The surface this binder covers, on the beta subunit of a gammaproteobacterial glycine-tRNA ligase, is a largely greasy stretch of helices, bordered by loops and dotted with charged side chains. The binder is an 80-residue helical miniprotein. All the structures and binding effects described here came from computation, not experiment.

The target sequence: RGLGDVYKRQRLADAEFFFNTDRKRPLVDRLPLLENAIFQQQLGTIKDQTDRITELAGYIAEQIGADVEKSKRAGLLAKCDLMTSMVFEFTDTQGVMGMHYARHDGEAEEVAVALNEQYMPRFAGDELPSRGVSAAVAMADKLDTIVGIFGIGQAPKGSDPFA

The starting binder: MSLKILFDEIKEIVKKFKEKGLLKEESIEELDKILDDLEKNFDDLSDDDIIDSMFRILSIIKNSPKIKSILKKNIKIKKQ

Co-folded model of the target and the binder:
């Protein structure tokens, strides 16, 4: 075994430690912590974003024929993994870790998958989100961001075209 | 379900972004092509095709250079 194998084992041990530590509490327990995380300086906290996405995901689910309650649940949990040790240390694991932690917590599979797929499509030519719940949450996330940017450009009065 | 309502809302968003000068010409051309095709064929397209087109519209808006520069995201913990 070379030095590269030892380094890989240490990184895996760190990841295993974070994974085990993060799973000691349900993902949803991190919801209050989002009040302390900035989404974008002019758009408020990630908790503010979460509250809007929860309602918007429910609305979109109604329009596309997806499960409304699961879509709102996925919206509620969507950003919680950002407050985990794993995602803090390994930022590129956001989404996929939310999915795994939600599965561990016993959340519905559609809810867990939506946490990973919320960011899709990530770039031009990327795959689209699957499933009705994933589509509702992913569209809610994009619309919330886009409407928020419009508000910055308009010197906003706090209007929400979907409320 | 009323995909038409959602489509009409997305059309209004695109219109407002064009009016604000937030989209480069190439993005406007691409969006107009998608919106025109969707408008003309809305009743003949499957729900999945309509939803896919909506995602493509939103992705083009979000990936515009001006919009990406506004979207600088930095998670900062403030416990006070």
């Amino acid at each position: 075994r070379g030095l590269g194998d030892v380094y890989k084992r240490q990184r895996l041990a760190d990841a295993e430690f974070f994974f085990n530590t993060d799973r000691k509490r349900p993902l949803v327990d991190r919801l209050p912590l989002l009040e302390n995380a900035i989404f974008q300086q002019q758009l408020g906290t990630i908790k503010d974003q979460t509250d809007r996405i929860t309602e918007l995901a429910g609305y979109i689910a109604e329009q596309i024929g997806a499960d409304v309650e699961k879509s709102k649940r996925a919206g509620l949990l969507a950003k919680c993994d950002l407050m985990t040790s794993m995602v803090f240390e390994f930022t590129d694991t956001q989404g996929v870790m939310g999915m795994h932690y939600a599965r561990h917590d016993g959340e519905a599979e559609e809810v867990a998958v939506a946490l990973n797929e919320q960011y899709m499509p990530r770039f031009a030519g990327d795959e689209l989100p699957s499933r009705g719940v994933s589509a509702a949450v992913a569209m809610a996330d994009k619309l919330d961001t886009i409407v928020g940017i419009f508000g910055i450009g308009q010197a906003p009065k706090g209007s929400d075209p979907f409320a | 379900m009323s995909l038409k309502i959602l489509f009409d809302e997305i059309k209004e968003i695109v219109k407002k972004f064009k009016e604000k000068g937030l989209l480069k010409e190439e993005s406007i051309e691409e969006l107009d092509k998608i919106l025109d095709d969707l408008e003309k064929n809305f009743d003949d397209l499957s729900d999945d095709d309509i939803i896919d087109s909506m995602f493509r519209i939103l992705s083009i808006i979000k990936n515009s250079p001006k919009i990406k520069s506004i979207l600088k995201k930095n998670i900062k913990i403030k416990k006070q």

At the outset, the binder's first helix lay against the target's Ile64, Ile146 and Phe150. Its third helix ran along the target's Met139, Lys142 and Ile146, and its fourth touched Ile149 and Phe39. Each mutant was built on the running best and compared with it.

The binder was first altered by S2I/N63D, and its predicted grip was thereby loosened. Near the N-terminus, Ile2 made fuller contact with the target's Gln63, while Asp63 in the third helix hydrogen-bonded to the backbone of target Ala124. However, the binder's Lys62 lost its salt bridge to target Asp141, which may have outweighed those gains. The starting design stayed.

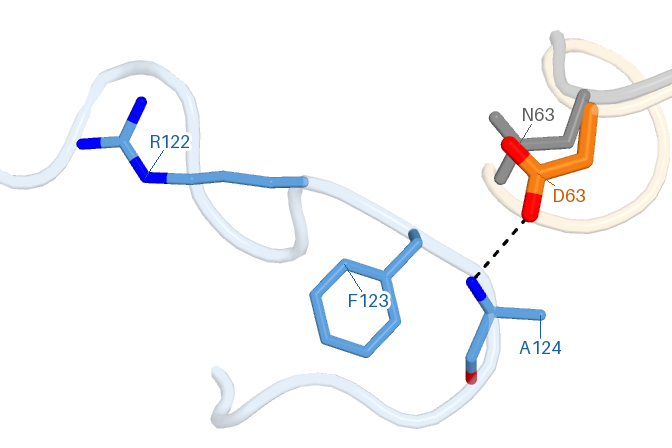
N63D beside the target's Arg122, Phe123 and Ala124, with the old side chain gray, the new one orange and target residues blue. In every panel, a dashed line is a polar contact in that particular model; the text counts only contacts that most of the models share.

The M1P/F17Y mutant's modelled grip was tighter than before. Tyr17, in the first helix, kept the old ring's contacts with the target's Ile146 and Phe150 and added a hydrogen bond to the Ile146 backbone, as tyrosine's hydroxyl allows. Pro1 settled against target Gln63, which methionine had only grazed, and the binder's Ser2 and Leu6 engaged that residue too. Either substitution could have been responsible, and both entered the running best.

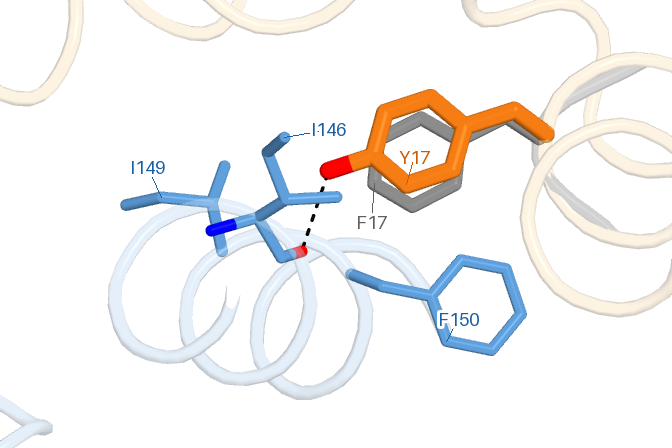
F17Y with the target's Ile146, Ile149 and Phe150.

Incorporating I51K/I67A was predicted to reduce affinity sharply, and the pair was dropped. Lys51 in the third helix still touched the target's Ile64, but brought a charge to a nonpolar contact. In the fourth helix, Ile67 had covered target Ile146 and Ile149, whereas alanine reached only Ile149. Both changes plausibly weakened hydrophobic packing.

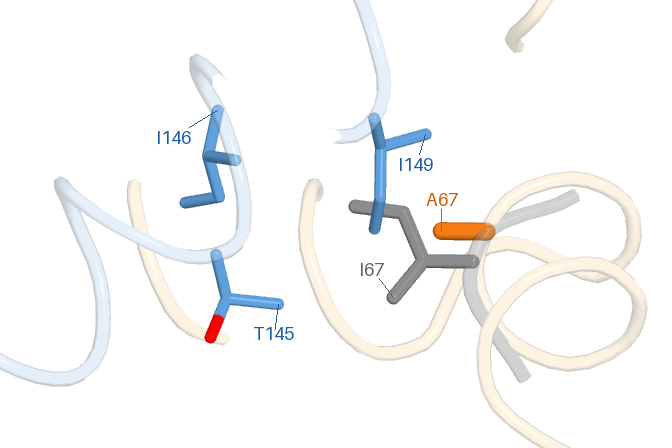
I67A with the target's Thr145, Ile146 and Ile149.

For L58Y/I75E, computed binding showed a large loss relative to the running best. Leu58, in the third helix, had nestled among the target's Lys142, Leu143 and Ile146. Tyrosine gave up Leu143 for Met139, and the binder's Phe55 lost target Pro121, suggesting that the bigger ring fitted poorly. Glu75, in the tail, merely brushed target Phe39 where isoleucine had made no lasting contact. Neither was kept.

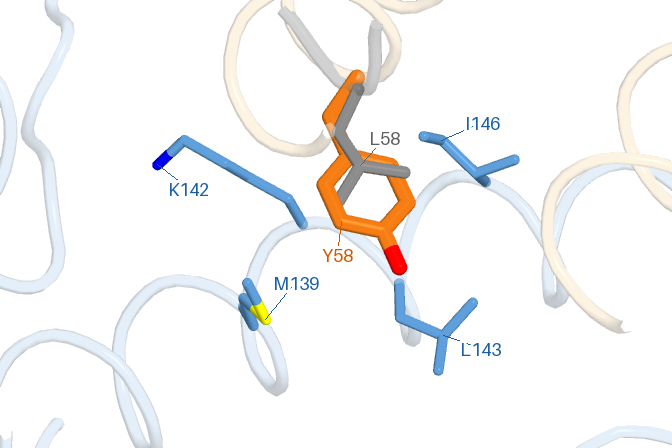
L58Y among the target's Met139, Lys142, Leu143 and Ile146.

With F55S/N63Q, the predicted grip stayed about as it was, as did the running best. This was surprising, because Phe55 had filled a pocket lined by the target's Pro121, Pro129, Ala135, Ala138, Met139 and Lys142, and serine hardly touched it. Gln63 gained contact with target Phe123, and the binder's Ser59 with Pro121. These may have compensated, but the contacts did not fully explain the result.

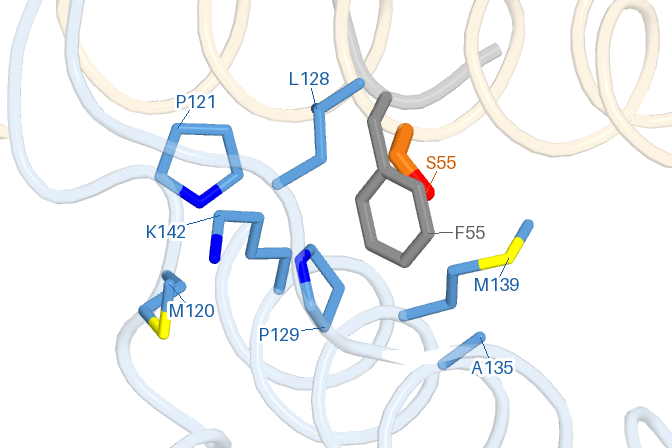
F55S with target residues including Pro121, Leu128, Pro129, Ala135, Met139 and Lys142.

The S59F/I77V mutant was predicted to hold the target more tightly. Ser59, in the third helix, had only skimmed the target's loop at Pro121, Phe123 and Ala124, whereas phenylalanine lay against it, a natural match for those nonpolar side chains. In the tail, Val77 rested on target Ala37, which isoleucine had just grazed. The ring seemed the likelier contributor, though neither change was tested alone. This became the running best.

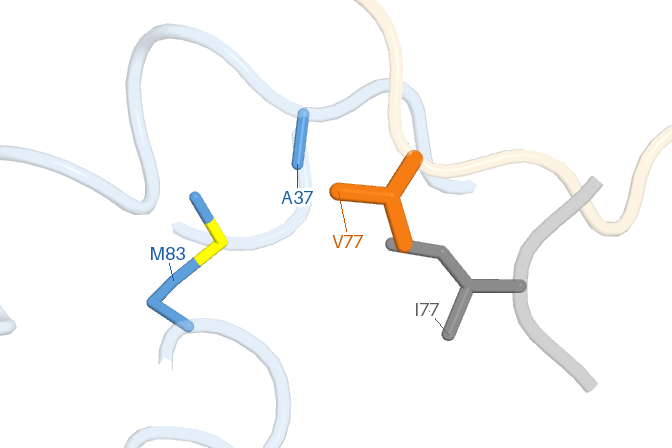
I77V near the target's Ala37 and Met83, with the old binder laid onto the new pose.

Introducing K20Y/L71M left expected affinity essentially unaltered, and it was not adopted. At the end of the first helix, Tyr20 kept lysine's contact with the target's Phe150 and swapped Gln154 for Ser159. Met71, in the fourth helix, retained leucine's contacts with target Phe39 and Ile149 and added Thr145. One flexible greasy side chain apparently served much like another.

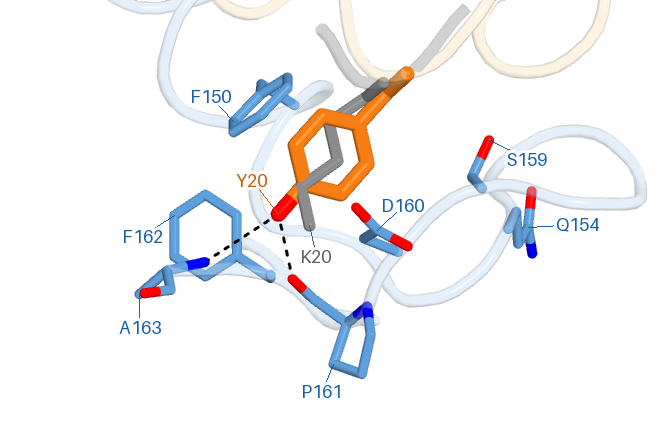
K20Y with target residues including Phe150, Gln154 and Ser159.

Modelled binding for K20Y/K79F came out level with the running best, which stayed. This time Tyr20 touched the target's Phe150 and Gln154, just as lysine had. Phe79 reached target Phe88 from a tail position that had lacked a stable partner, but pairing rings on a presumably mobile tail brought no evident benefit.

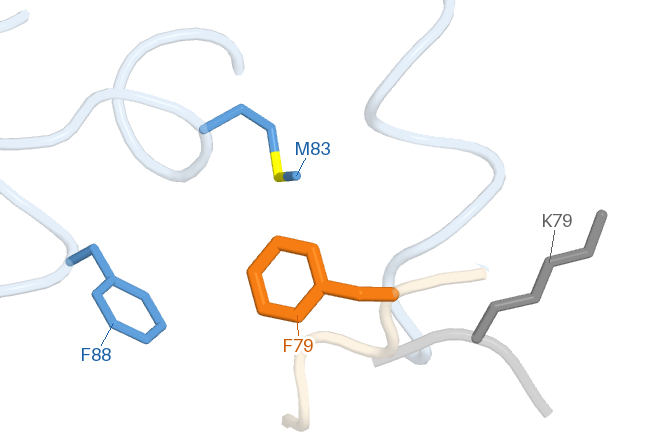
K79F near the target's Met83 and Phe88, with the old binder laid onto the new pose.

The binder was next altered by S2N/K20R, which kept its predicted grip much the same. Asn2 preserved serine's hydrogen bond to the target's Gln63, a backbone interaction that needs no particular side chain. Arg20 stayed on target Phe150 but let go of Gln154. These conservative changes were not carried forward.

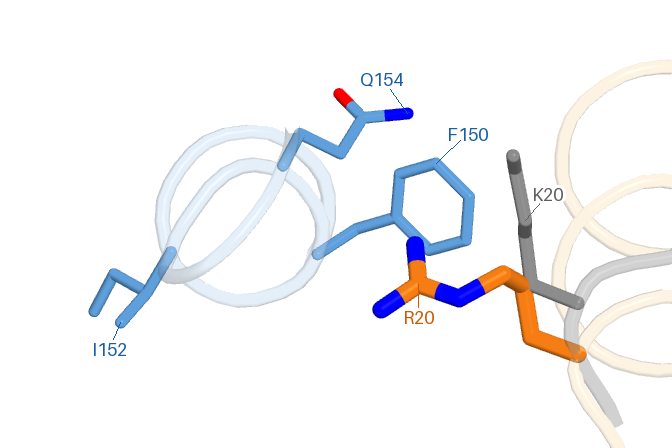
K20R with the target's Phe150, Ile152 and Gln154.

The computed grip of S2N/K16R was no tighter or looser than before, so it too was set aside. Asn2 again held the backbone bond to the target's Gln63. Arg16, in the first helix, leaned on target Phe150 as lysine had, probably because both offer a long stalk that can lie against a ring.

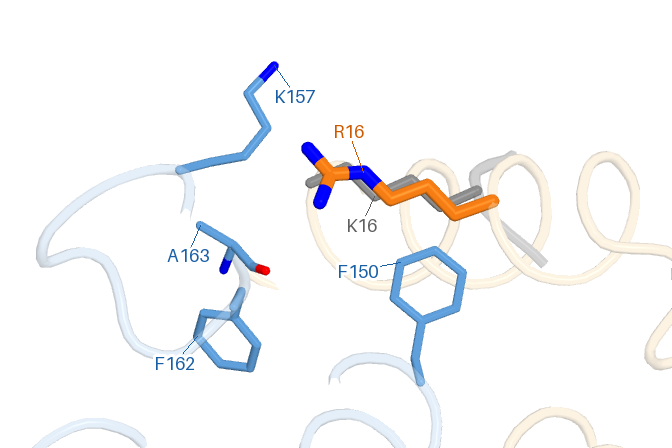
K16R with the target's Phe150, Lys157, Phe162 and Ala163.

Incorporating K16Y/M54F lowered predicted affinity, and the running best stood. Tyr16 stayed on the target's Phe150 and added a hydrogen bond to its backbone, while Phe54 in the third helix took over methionine's contact with target Met139. Yet the binder's Leu6, Ile13 and Lys20 lost target Ile60, Val147 and Phe150, respectively. One or both rigid rings may have nudged the first helix out of place.

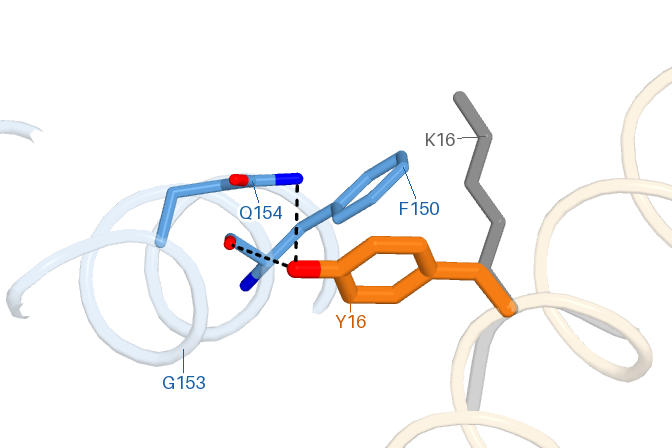
K16Y with the target's Phe150, Gly153 and Gln154.

For S2N/K78V, the binding prediction was parity with the running best, and neither substitution was retained. Asn2 only brushed the target's Gln63 here, without serine's hydrogen bond. In the tail, Lys78 had grazed target Asn36 and Ala37, and valine found no lasting partner. Neither lost interaction seemed to carry much weight.

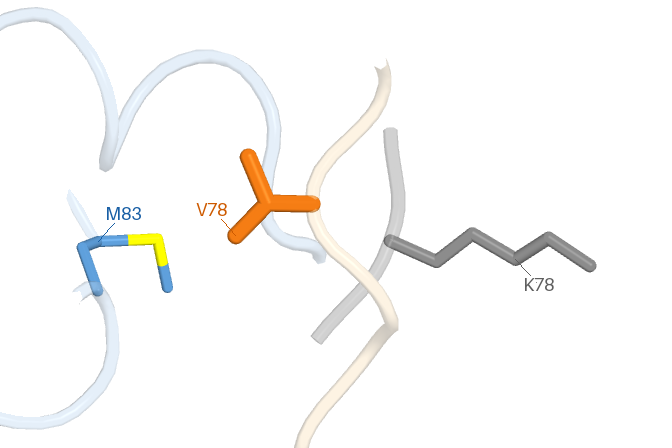
K78V near the target's Met83, with the old binder laid onto the new pose.

Altering the binder by L3I/K78L left both its modelled grip and the running best unchanged. Ile3, opening the first helix, sat on the target's Ile64 just as its isomer leucine had. Leu78 made fuller contact than lysine with target Asn36 and Ala37, but the binder's Val77 came off Ala37, so the tail perhaps just traded contacts.

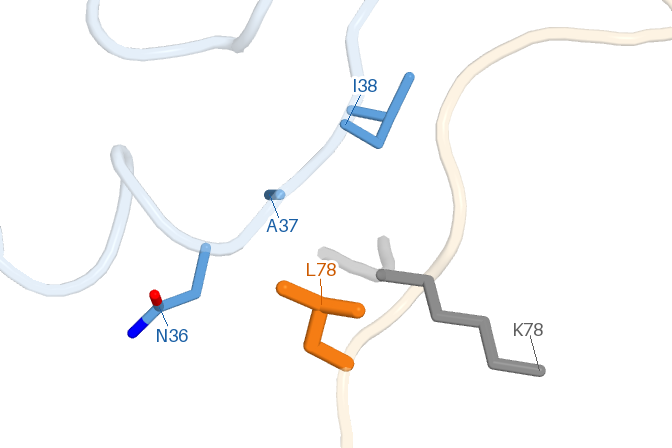
K78L with the target's Asn36, Ala37 and Ile38.

The I10V/F55R mutant's predicted grip was far looser than before, and it was rejected. Position 10, in the first helix, touched the target only lightly with either side chain. The whole binder shifted, however, and Arg55 ended up outside phenylalanine's pocket, against target Phe150 and hydrogen-bonded to its backbone. Since serine had been tolerated at 55, losing the ring was probably not the whole story. A long cation may have been unwelcome in a greasy pocket beside target Lys142.

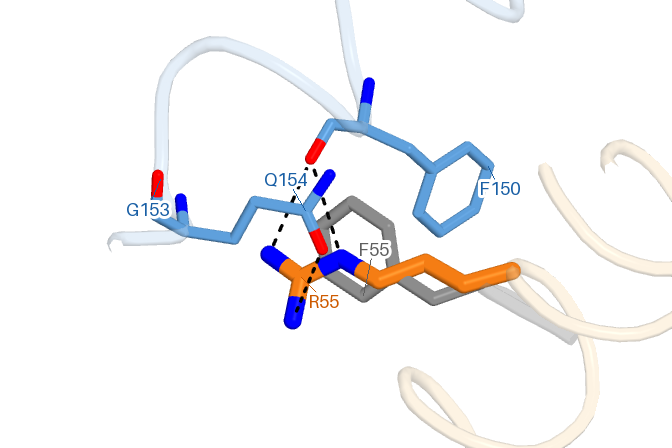
F55R with the target's Phe150, Gly153 and Gln154, the old binder laid onto the new pose.

Introducing Y17S/I67M made little difference to expected affinity, and the running best remained. Ser17 touched the target's Phe150 but lost tyrosine's packing and hydrogen bond with Ile146. Met67 covered target Ile146 and Ile149 as isoleucine had, something alanine had not managed. The binder's Ile13 and Lys20 made new contacts with target Phe150, possibly making up for the missing ring.

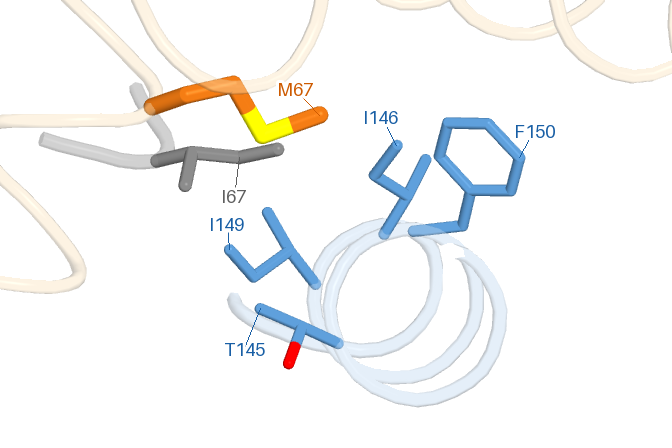
I67M with the target's Thr145, Ile146, Ile149 and Phe150.

Computed binding for P1N/L6D fell far below that of the running best, and the pair was discarded. Pro1 had rested on the target's Gln63, and Leu6, in the first helix, on Ile60 and Gln63. Neither replacement held any lasting contact. Aspartate, short and charged, was a poor match for that greasy patch and was the likelier culprit.

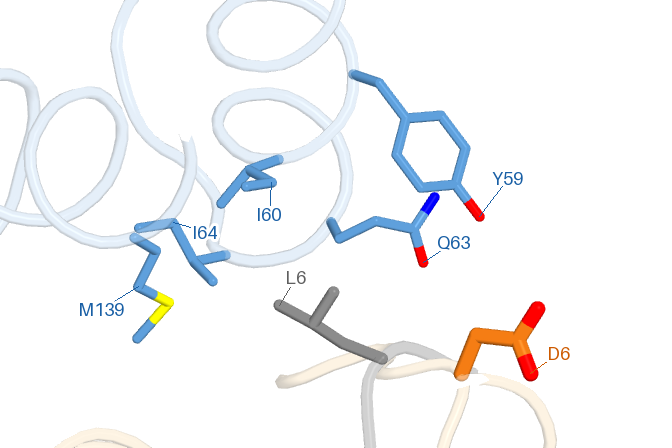
L6D with the target's Tyr59, Ile60, Gln63, Ile64 and Met139.

The best design overall was therefore M1P/F17Y/S59F/I77V, with a confidently modelled interface and stronger predicted binding than the start.

Its sequence: PSLKILFDEIKEIVKKYKEKGLLKEESIEELDKILDDLEKNFDDLSDDDIIDSMFRILFIIKNSPKIKSILKKNIKVKKQ

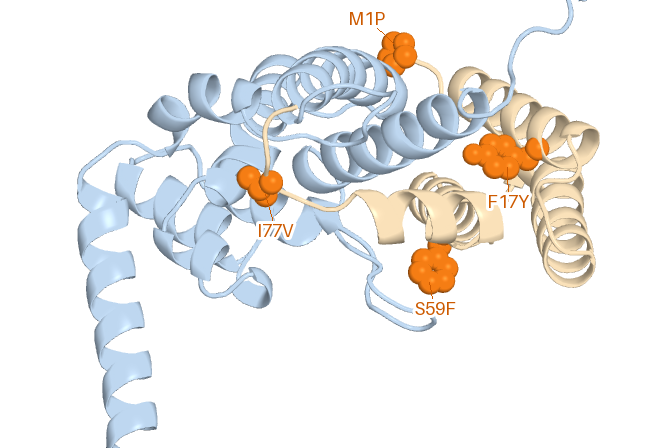
The final complex, with the target pale blue, the binder pale orange and side chains that differ from the start as orange spheres.

Because substitutions came in pairs, lessons about single positions remain inferences. Overall, the predictions favored well-fitted nonpolar side chains: binder Leu6 against the target's Ile60, Ile51 against Ile64, Leu58 among Lys142, Leu143 and Ile146, and isoleucine or methionine at 67 over Ile146 and Ile149. They also favored Phe59 on the target's Pro121 to Ala124 loop and Tyr17 beside Ile146 and Phe150, alongside Pro1 and Val77. Binder Phe55 filled the pocket by target Met139, though both it and Tyr17 could give way to serine when changed with a partner. At the rim, the binder's Asp48 and Asp52 paired with target Arg131, while binder positions 20, 78 and 79 tolerated variety without predicted gain.

The predictions argued against charges at binder positions 6, 51 and 55, alanine at 67, tyrosine at 58, and rings at 16 and 54 together. An extra hydrogen bond did not guarantee a better prediction, especially when existing contacts were lost along the way.